# Binding the edge of a YfiR family protein: a walk through one binder's interface

The most distinctive residue of this site is an aspartate, a lone acidic spot on a surface that is otherwise mostly greasy or positively charged. The target is a YfiR family protein from an unclassified Pelagicoccus, and the sequence shown may be only one domain of it. The binder is a 69-residue miniprotein.

Target sequence: MKMTLLPPKFRHFAIPLIALCLFAATASDSQAQSLNEDSLKANYLLRFVDFVRWEKPKTGHSKIGVLNEPSLYRELKSIAADKSTPTRSFEIVEIDANAPYLDQAKGLDMIYVGRGQKKRWSDIVTNSRQEATITVSSETGFMDSGGLIEFVTLQNRLRFALNLIEVDSYNLGVSSKLAQLAVR

Starting binder sequence: SEVVIQPDDVFIKYRGGRFLAYADDPRFELEVEAEPIDPERGIYRLDIRVRDKDSGKPVARFTIDVSVA

In silico complex, binder last:
Amino acid sequence: MKMTLLPPKFRHFAIPLIALCLFAATASDSQAQSLNEDSLKANYLLRFVDFVRWEKPKTGHSKIGVLNEPSLYRELKSIAADKSTPTRSFEIVEIDANAPYLDQAKGLDMIYVGRGQKKRWSDIVTNSRQEATITVSSETGFMDSGGLIEFVTLQNRLRFALNLIEVDSYNLGVSSKLAQLAVR
Amino acid sequence: SEVVIQPDDVFIKYRGGRFLAYADDPRFELEVEAEPIDPERGIYRLDIRVRDKDSGKPVARFTIDVSVA
């Protein structure tokens, strides 16, 4: 009594079910990893804005834009709200990828440039140099185009590189601690 | 009362092939010397010295490694 011909057909149906379970588990793990990474990036962004020096007097208010990274925008908005006080406030804005950047860039102290925006890098960097806006991305090559900070993953840890050559072109200064923490 | 200056109170720039260091507190004067560690990768060791401007006495000194890349 061997039902080997039917089990292969049942195995094919079971394989799709097993693949769906594995896919769901994989998707769940990816979602959890992505949310954890967004939390780390959000905390880094809030530190960057405190470890960079503008020539203008400090107001205790920082405006941070996020372009085309909705999950990071939501996480940053939540963390920034938790960290805001009467004397230190954060304004988090979502930059519309379907509208001109320059119309949305006013008063930005920092802009995080999300995925799929490489054609905009030059214009964003040019404006940011003029406005002393910190530029940050996770996209490879962002610093080669004049961006200031690029997130990198090293040894399974989120790190960042700092474009120290370009800092002066933005009319900014960086804390020696920030410069030391950047990957070499 | 004397405020202890820490590394995150010191700011740096790289301009025209030279490192500059400064602090917001006008009591302090800063000097930086750069030692090339790996010039091909743009890695330098900065020796940052802080002194009280009025007395001339050293207040702090620290060393950091940075990349100019």

## The site and the starting contacts

That aspartate is the target's Asp168. In the starting design, the binder's Lys13 and Arg15, both on its first strand, formed salt bridges with it. Around it lay greasy target residues (Leu164, Ile165, Val174, Ala179) and three basic ones: Arg53, Lys177 and Arg184. The binder's Phe11 and Ile12 covered part of the greasy surface, while its Asp24 paired with Arg53.

Nothing here was measured in a laboratory; the structures and the verdict on every design were computed. Each design below altered one or two binder residues of the running best, the most promising version so far, and replaced it only if predicted to bind better.

## The first strand and the chain end

The first design combined p.Tyr14Arg, on the first strand, with p.Ala69Leu, at the last residue. Tyr14 packed against the target's Ile165; Ala69 only brushed Met143, Asn163 and Ile165. Relative to the running best, the pair was predicted to leave the association with the target essentially unaltered, so the start stayed in place. Arg14 made only light contact with Leu164, Ile165 and Asp168, and Leu69 made none that lasted. Arginine's attraction to Asp168 may have made up for the lost aromatic packing.

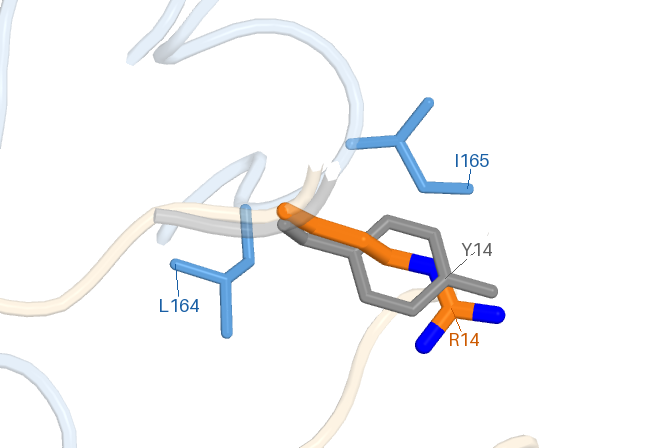
Close-up of p.Tyr14Arg, with the old side chain in gray, the new one in orange and the target's Leu164 and Ile165 in blue. These views use one predicted model apiece and draw its polar contacts as dashes; the description keeps to bonds found in a majority of the models.

Next came p.Arg15Gln with p.Arg41Leu. Arg15 held its salt bridge with Asp168, and the side chain of Arg41, in a loop, hydrogen-bonded to the backbone of the target's Arg184. With both swaps applied, contact with the target was predicted to weaken greatly, and the running best was kept. Gln15 still hydrogen-bonded to Asp168 but carried no charge, and Leu41 found no steady partner. Either loss could be responsible; the design cannot separate them.

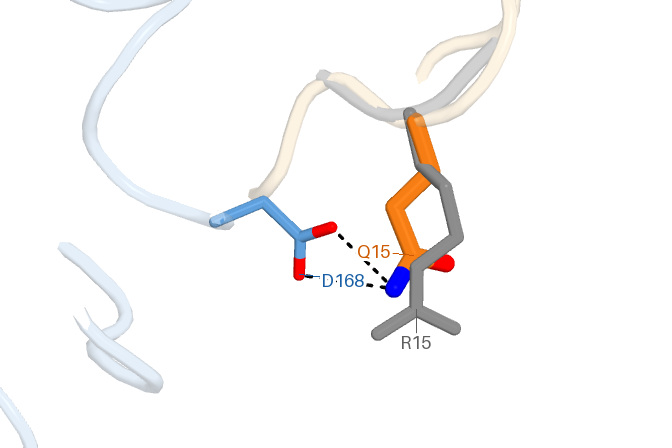
Close-up of p.Arg15Gln beside the target's Asp168.

The following design returned to the chain end with p.Ala69Gln alone, replacing the small residue that grazed Met143, Asn163 and Ile165. Carrying it, the binder was predicted to attach about as firmly as before, and the running best stood. Gln69 touched only Met143, and lightly. The original contact was probably too slight for its loss to matter.

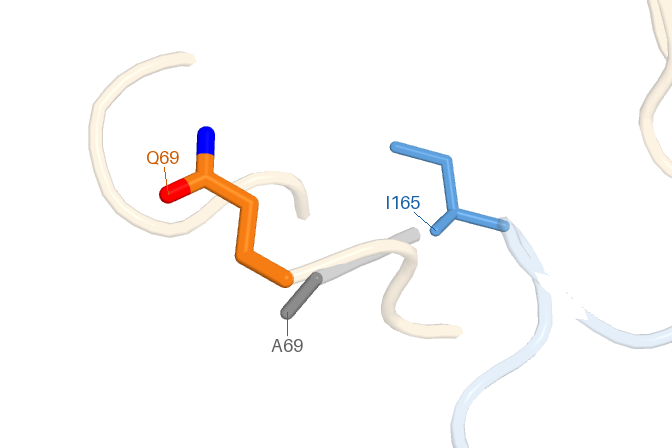
Close-up of p.Ala69Gln near the target's Ile165.

## The second strand and the charged patch

Consider p.Phe19Ile, on the second strand, where Phe19 lightly touched the target's Leu164. It was predicted to leave binding much as it was, and was not carried forward. Ile19 made no steady contact, and the binder's Asp65 no longer packed against Arg184. Phe19 seems to have sat at the margin of the interface.

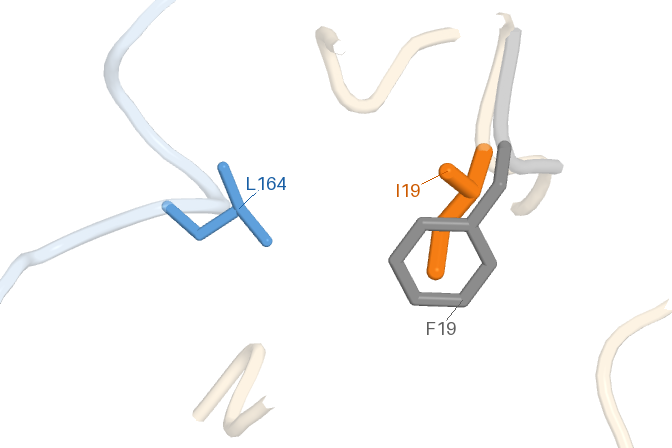
Close-up of p.Phe19Ile near the target's Leu164.

Then p.Lys13Glu reversed the charge of a residue that paired with Asp168 and packed against Gly173. Relative to the running best, this swap was predicted to weaken the association severely, and it was dropped. The salt bridge was gone, leaving Glu13 in faint contact with Leu172 and Gly173. Two negative charges facing each other, where opposites had paired, are a likely cause.

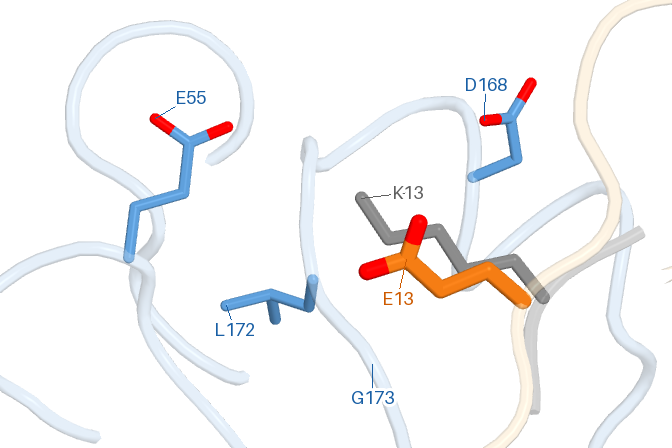
Close-up of p.Lys13Glu with the target's Glu55, Asp168, Leu172 and Gly173.

## The loop leading into the first strand

The next design joined p.Pro7Leu to p.Ile12Met. Pro7, in the loop, made a backbone hydrogen bond to the target's Ser176. Ile12 packed against Leu164 and Ala179 and shared a backbone pairing with Val174. With these swaps applied, contact was predicted to strengthen clearly, and the design became the running best. Leu7 now packed against Ser176 and Lys177; Met12 covered Leu164 and Ser176 and kept its backbone pairing. Binder residues Val10 and Val68 also gained backbone hydrogen bonds, to Ser176 and Ile165. Added greasy contact may have helped, but the credit cannot be divided between the swaps.

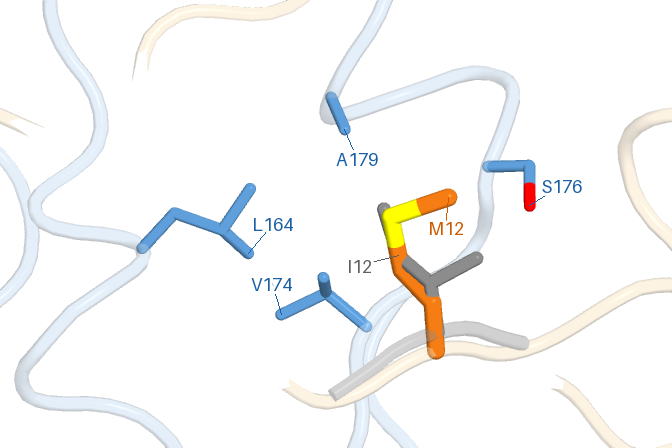
Close-up of p.Ile12Met with the target's Leu164, Val174, Ser176 and Ala179.

On this new background, p.Val10Thr was paired with p.Phe19Val. Val10 both packed against Ser176 and bonded to it through its backbone; Phe19 still only grazed Leu164. Carrying both, the binder was predicted to attach far less firmly, so neither was kept. The model could not settle on a placement, leaving no new contacts to read. Since p.Phe19Ile had been harmless earlier, the more polar threonine is the likelier suspect, though it was never tried alone.

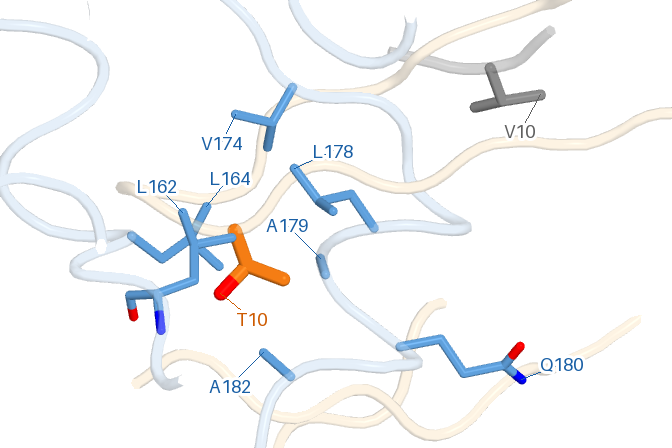
Close-up of p.Val10Thr, the variant laid onto the earlier design's pose, with the target's Leu162, Leu164, Val174, Leu178, Ala179, Gln180 and Ala182.

## Around Arg184 and Lys177

Consider p.Ile43Leu, on the fourth strand, where Ile43 packed against the target's Arg184. It was predicted to leave binding about where it stood, and the running best was unchanged. Leu43 packed against the same arginine, as might be expected from two greasy side chains of equal size.

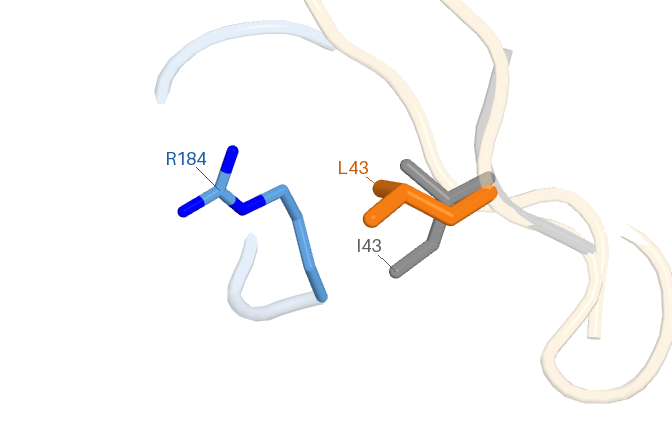
Close-up of p.Ile43Leu beside the target's Arg184.

The next swap, p.Asp8Glu, lay in the loop before the first strand, where Asp8 packed against the target's Phe51 and Lys177. Relative to the running best, it was predicted to strengthen the association clearly, and it was carried forward. Glu8 gave up Phe51, kept Lys177 and gained a backbone hydrogen bond to Ser175. The longer side chain kept the negative charge that suits a lysine, which may be part of the reason.

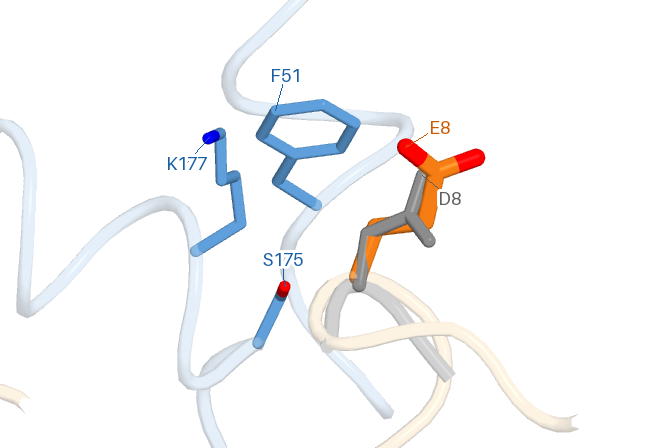
Close-up of p.Asp8Glu with the target's Phe51, Ser175 and Lys177.

## The last loop and the heart of the first strand

Near the chain end, p.Val68Leu altered a residue whose backbone paired with the target's Leu164 and Ile165. When it was applied, contact was predicted to strengthen clearly, and this design became the running best. Yet both backbone pairings were unchanged, and the binder's Tyr14 even lost some packing against Leu164. The listed contacts do not explain the gain.

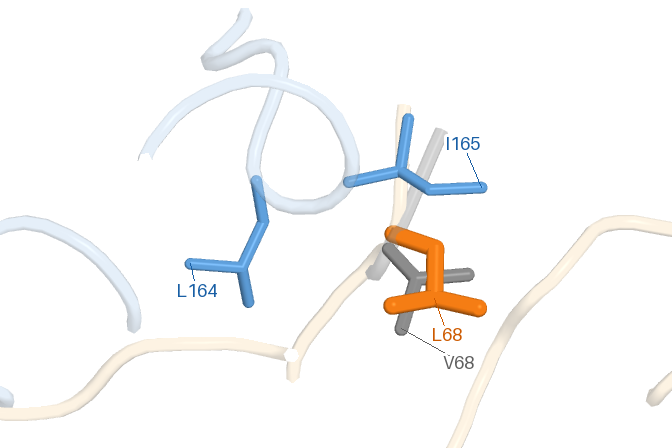
Close-up of p.Val68Leu with the target's Leu164 and Ile165.

Attention then returned to position 12 with p.Met12Lys. Met12 packed against Leu164 and Ser176 and paired through its backbone with Val174. Carrying the lysine, the binder was predicted to attach far less firmly, and methionine stayed. No trustworthy placement emerged. A charged side chain was probably a poor substitute for a greasy one beside Leu164.

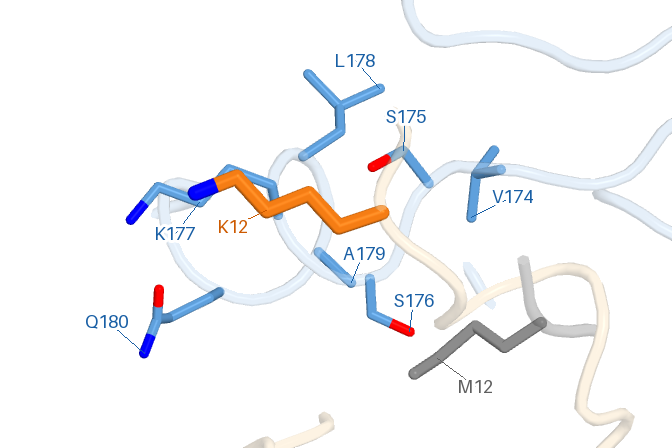
Close-up of p.Met12Lys, the variant laid onto the earlier design's pose, with the target's Val174, Ser175, Ser176, Lys177, Leu178, Ala179 and Gln180.

Consider p.Glu8Ala together with p.Phe11Met. Glu8 packed against Lys177 and held Ser175 through its backbone; Phe11 packed against Arg53, Val174 and Ser175. The pair was predicted to worsen binding greatly and was set aside. The binder's position became uncertain. One swap removed a charge, the other an aromatic ring, and their effects cannot be told apart.

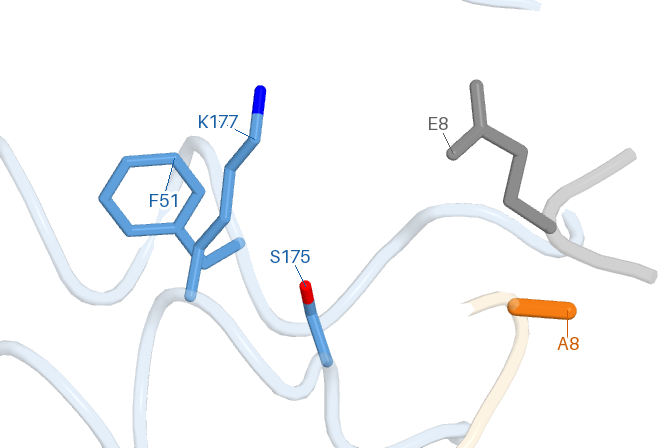
Close-up of p.Glu8Ala with the target's Phe51, Ser175 and Lys177.

## The chain end and the last strand

The last residue was altered again, by p.Ala69Ile. Ala69 grazed Met143, Leu162, Asn163 and Ile165. Relative to the running best, the swap was predicted to make no real difference, and alanine remained. Ile69 did pack against Ile165, but the binder's Ile64 lost its packing on Ser176, which may have cancelled the benefit.

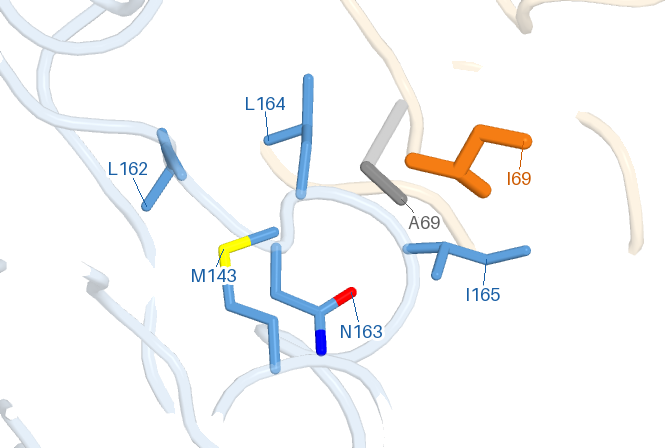
Close-up of p.Ala69Ile with the target's Met143, Leu162, Asn163, Leu164 and Ile165.

Another double design joined p.Glu8Leu to p.Ser67Ile. Glu8 had its contacts with Ser175 and Lys177, and Ser67, on the fifth strand, packed against Arg184. With both applied, contact was predicted to weaken greatly, and neither was kept. Again no dependable pose was found. Losing the charge facing Lys177 may have hurt, but the bulkier residue at 67 could also be to blame.

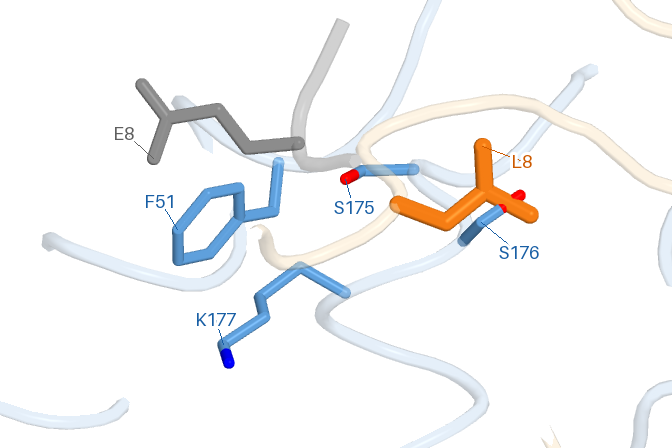
Close-up of p.Glu8Leu, the variant laid onto the earlier design's pose, with the target's Phe51, Ser175, Ser176 and Lys177.

Position 67 was then tested alone with p.Ser67Ala, at the same contact with Arg184. Carrying it, the binder was predicted to attach with much the same firmness, and the running best held. Ala67 still packed against Arg184, so serine's hydroxyl appears dispensable.

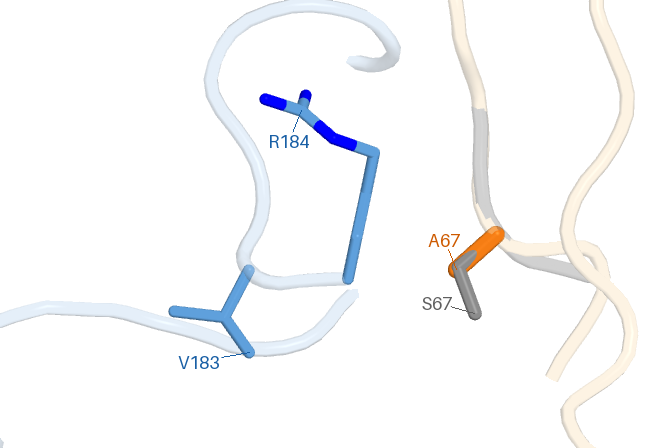
Close-up of p.Ser67Ala, the old binder laid onto the new pose, with the target's Val183 and Arg184.

## The arginines at either side

Consider p.Tyr22Lys, on the second strand, where Tyr22 packed against the target's Arg53. It was predicted to worsen binding, plainly though not drastically, and was rejected. Lys22 placed a second positive charge close to Arg53, and repulsion is the likely reason.

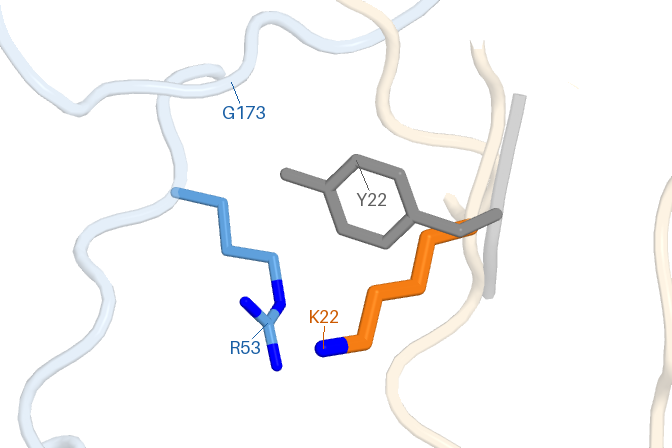
Close-up of p.Tyr22Lys with the target's Arg53 and Gly173.

On the fourth strand, p.Ile43Val trimmed the residue packed against Arg184. Relative to the running best, it was predicted to leave the association essentially the same, and isoleucine stayed. Val43 kept that packing, and Phe19 now packed against Leu164. A slightly smaller greasy side chain evidently served about as well.

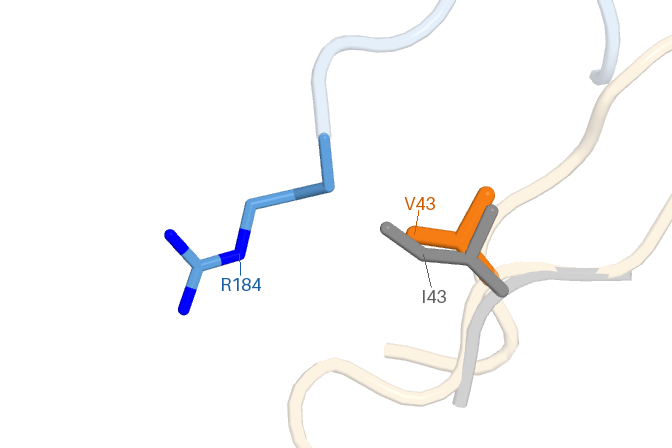
Close-up of p.Ile43Val beside the target's Arg184.

A further design combined p.Phe11Ala with p.Ala69Gln. Phe11 lay against Arg53, Val174 and Ser175, while Ala69 made its usual faint contacts. When both were applied, contact was predicted to weaken greatly, and the running best was retained. No reliable pose remained. Because p.Ala69Gln alone had made little difference on the starting design, losing the large aromatic side chain is the likelier cause, though not a proven one.

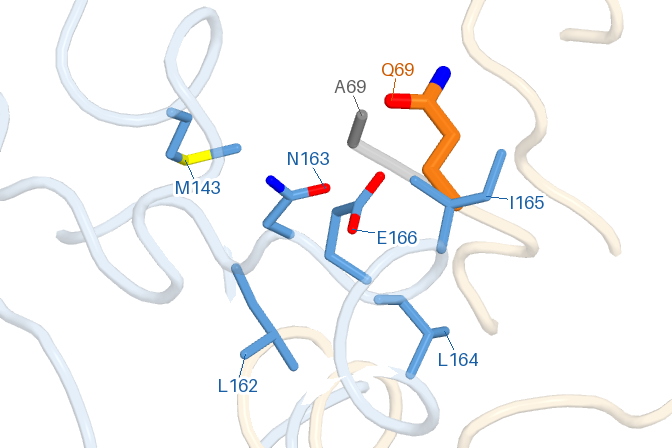
Close-up of p.Ala69Gln, the variant laid onto the earlier design's pose, with the target's Met143, Leu162, Asn163, Leu164, Ile165 and Glu166.

## The final design and what this target wants

The overall best was the design completed by p.Val68Leu, which also carried p.Pro7Leu, p.Ile12Met and p.Asp8Glu. It was predicted to bind far better than the start.

Final binder sequence: SEVVIQLEDVFMKYRGGRFLAYADDPRFELEVEAEPIDPERGIYRLDIRVRDKDSGKPVARFTIDVSLA

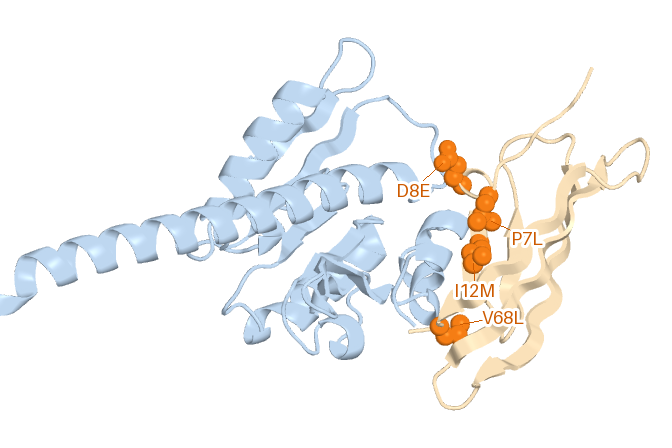
The whole final complex, with the target in pale blue, the binder in pale orange and the side chains that differ from the start as orange spheres.

The predictions favor a binder whose first strand carries most of the interface. Position 13 needs a positive charge for Asp168, and a negative one should be avoided. Arginine at 15 is worth keeping for the same reason, though its loss was tested only alongside that of Arg41.

Position 12 wants a greasy side chain and not a lysine. Phenylalanine at 11 and valine at 10 look worth keeping, but each was changed only in company. In the loop before the strand, glutamate at 8 was favored over aspartate, and uncharged replacements appeared only in failing pairs. Leucine at 7 belongs to a favorable pair, its own share unknown.

Near Arg53, tyrosine at 22 was favored over lysine, so added positive charge is best avoided there. Against Arg184, position 43 accepted isoleucine, leucine or valine, and position 67 accepted serine or alanine. Leucine at 68 was favored for reasons the contacts do not show. Position 69 tolerated every swap tried alone, so it offers freedom but little predicted gain.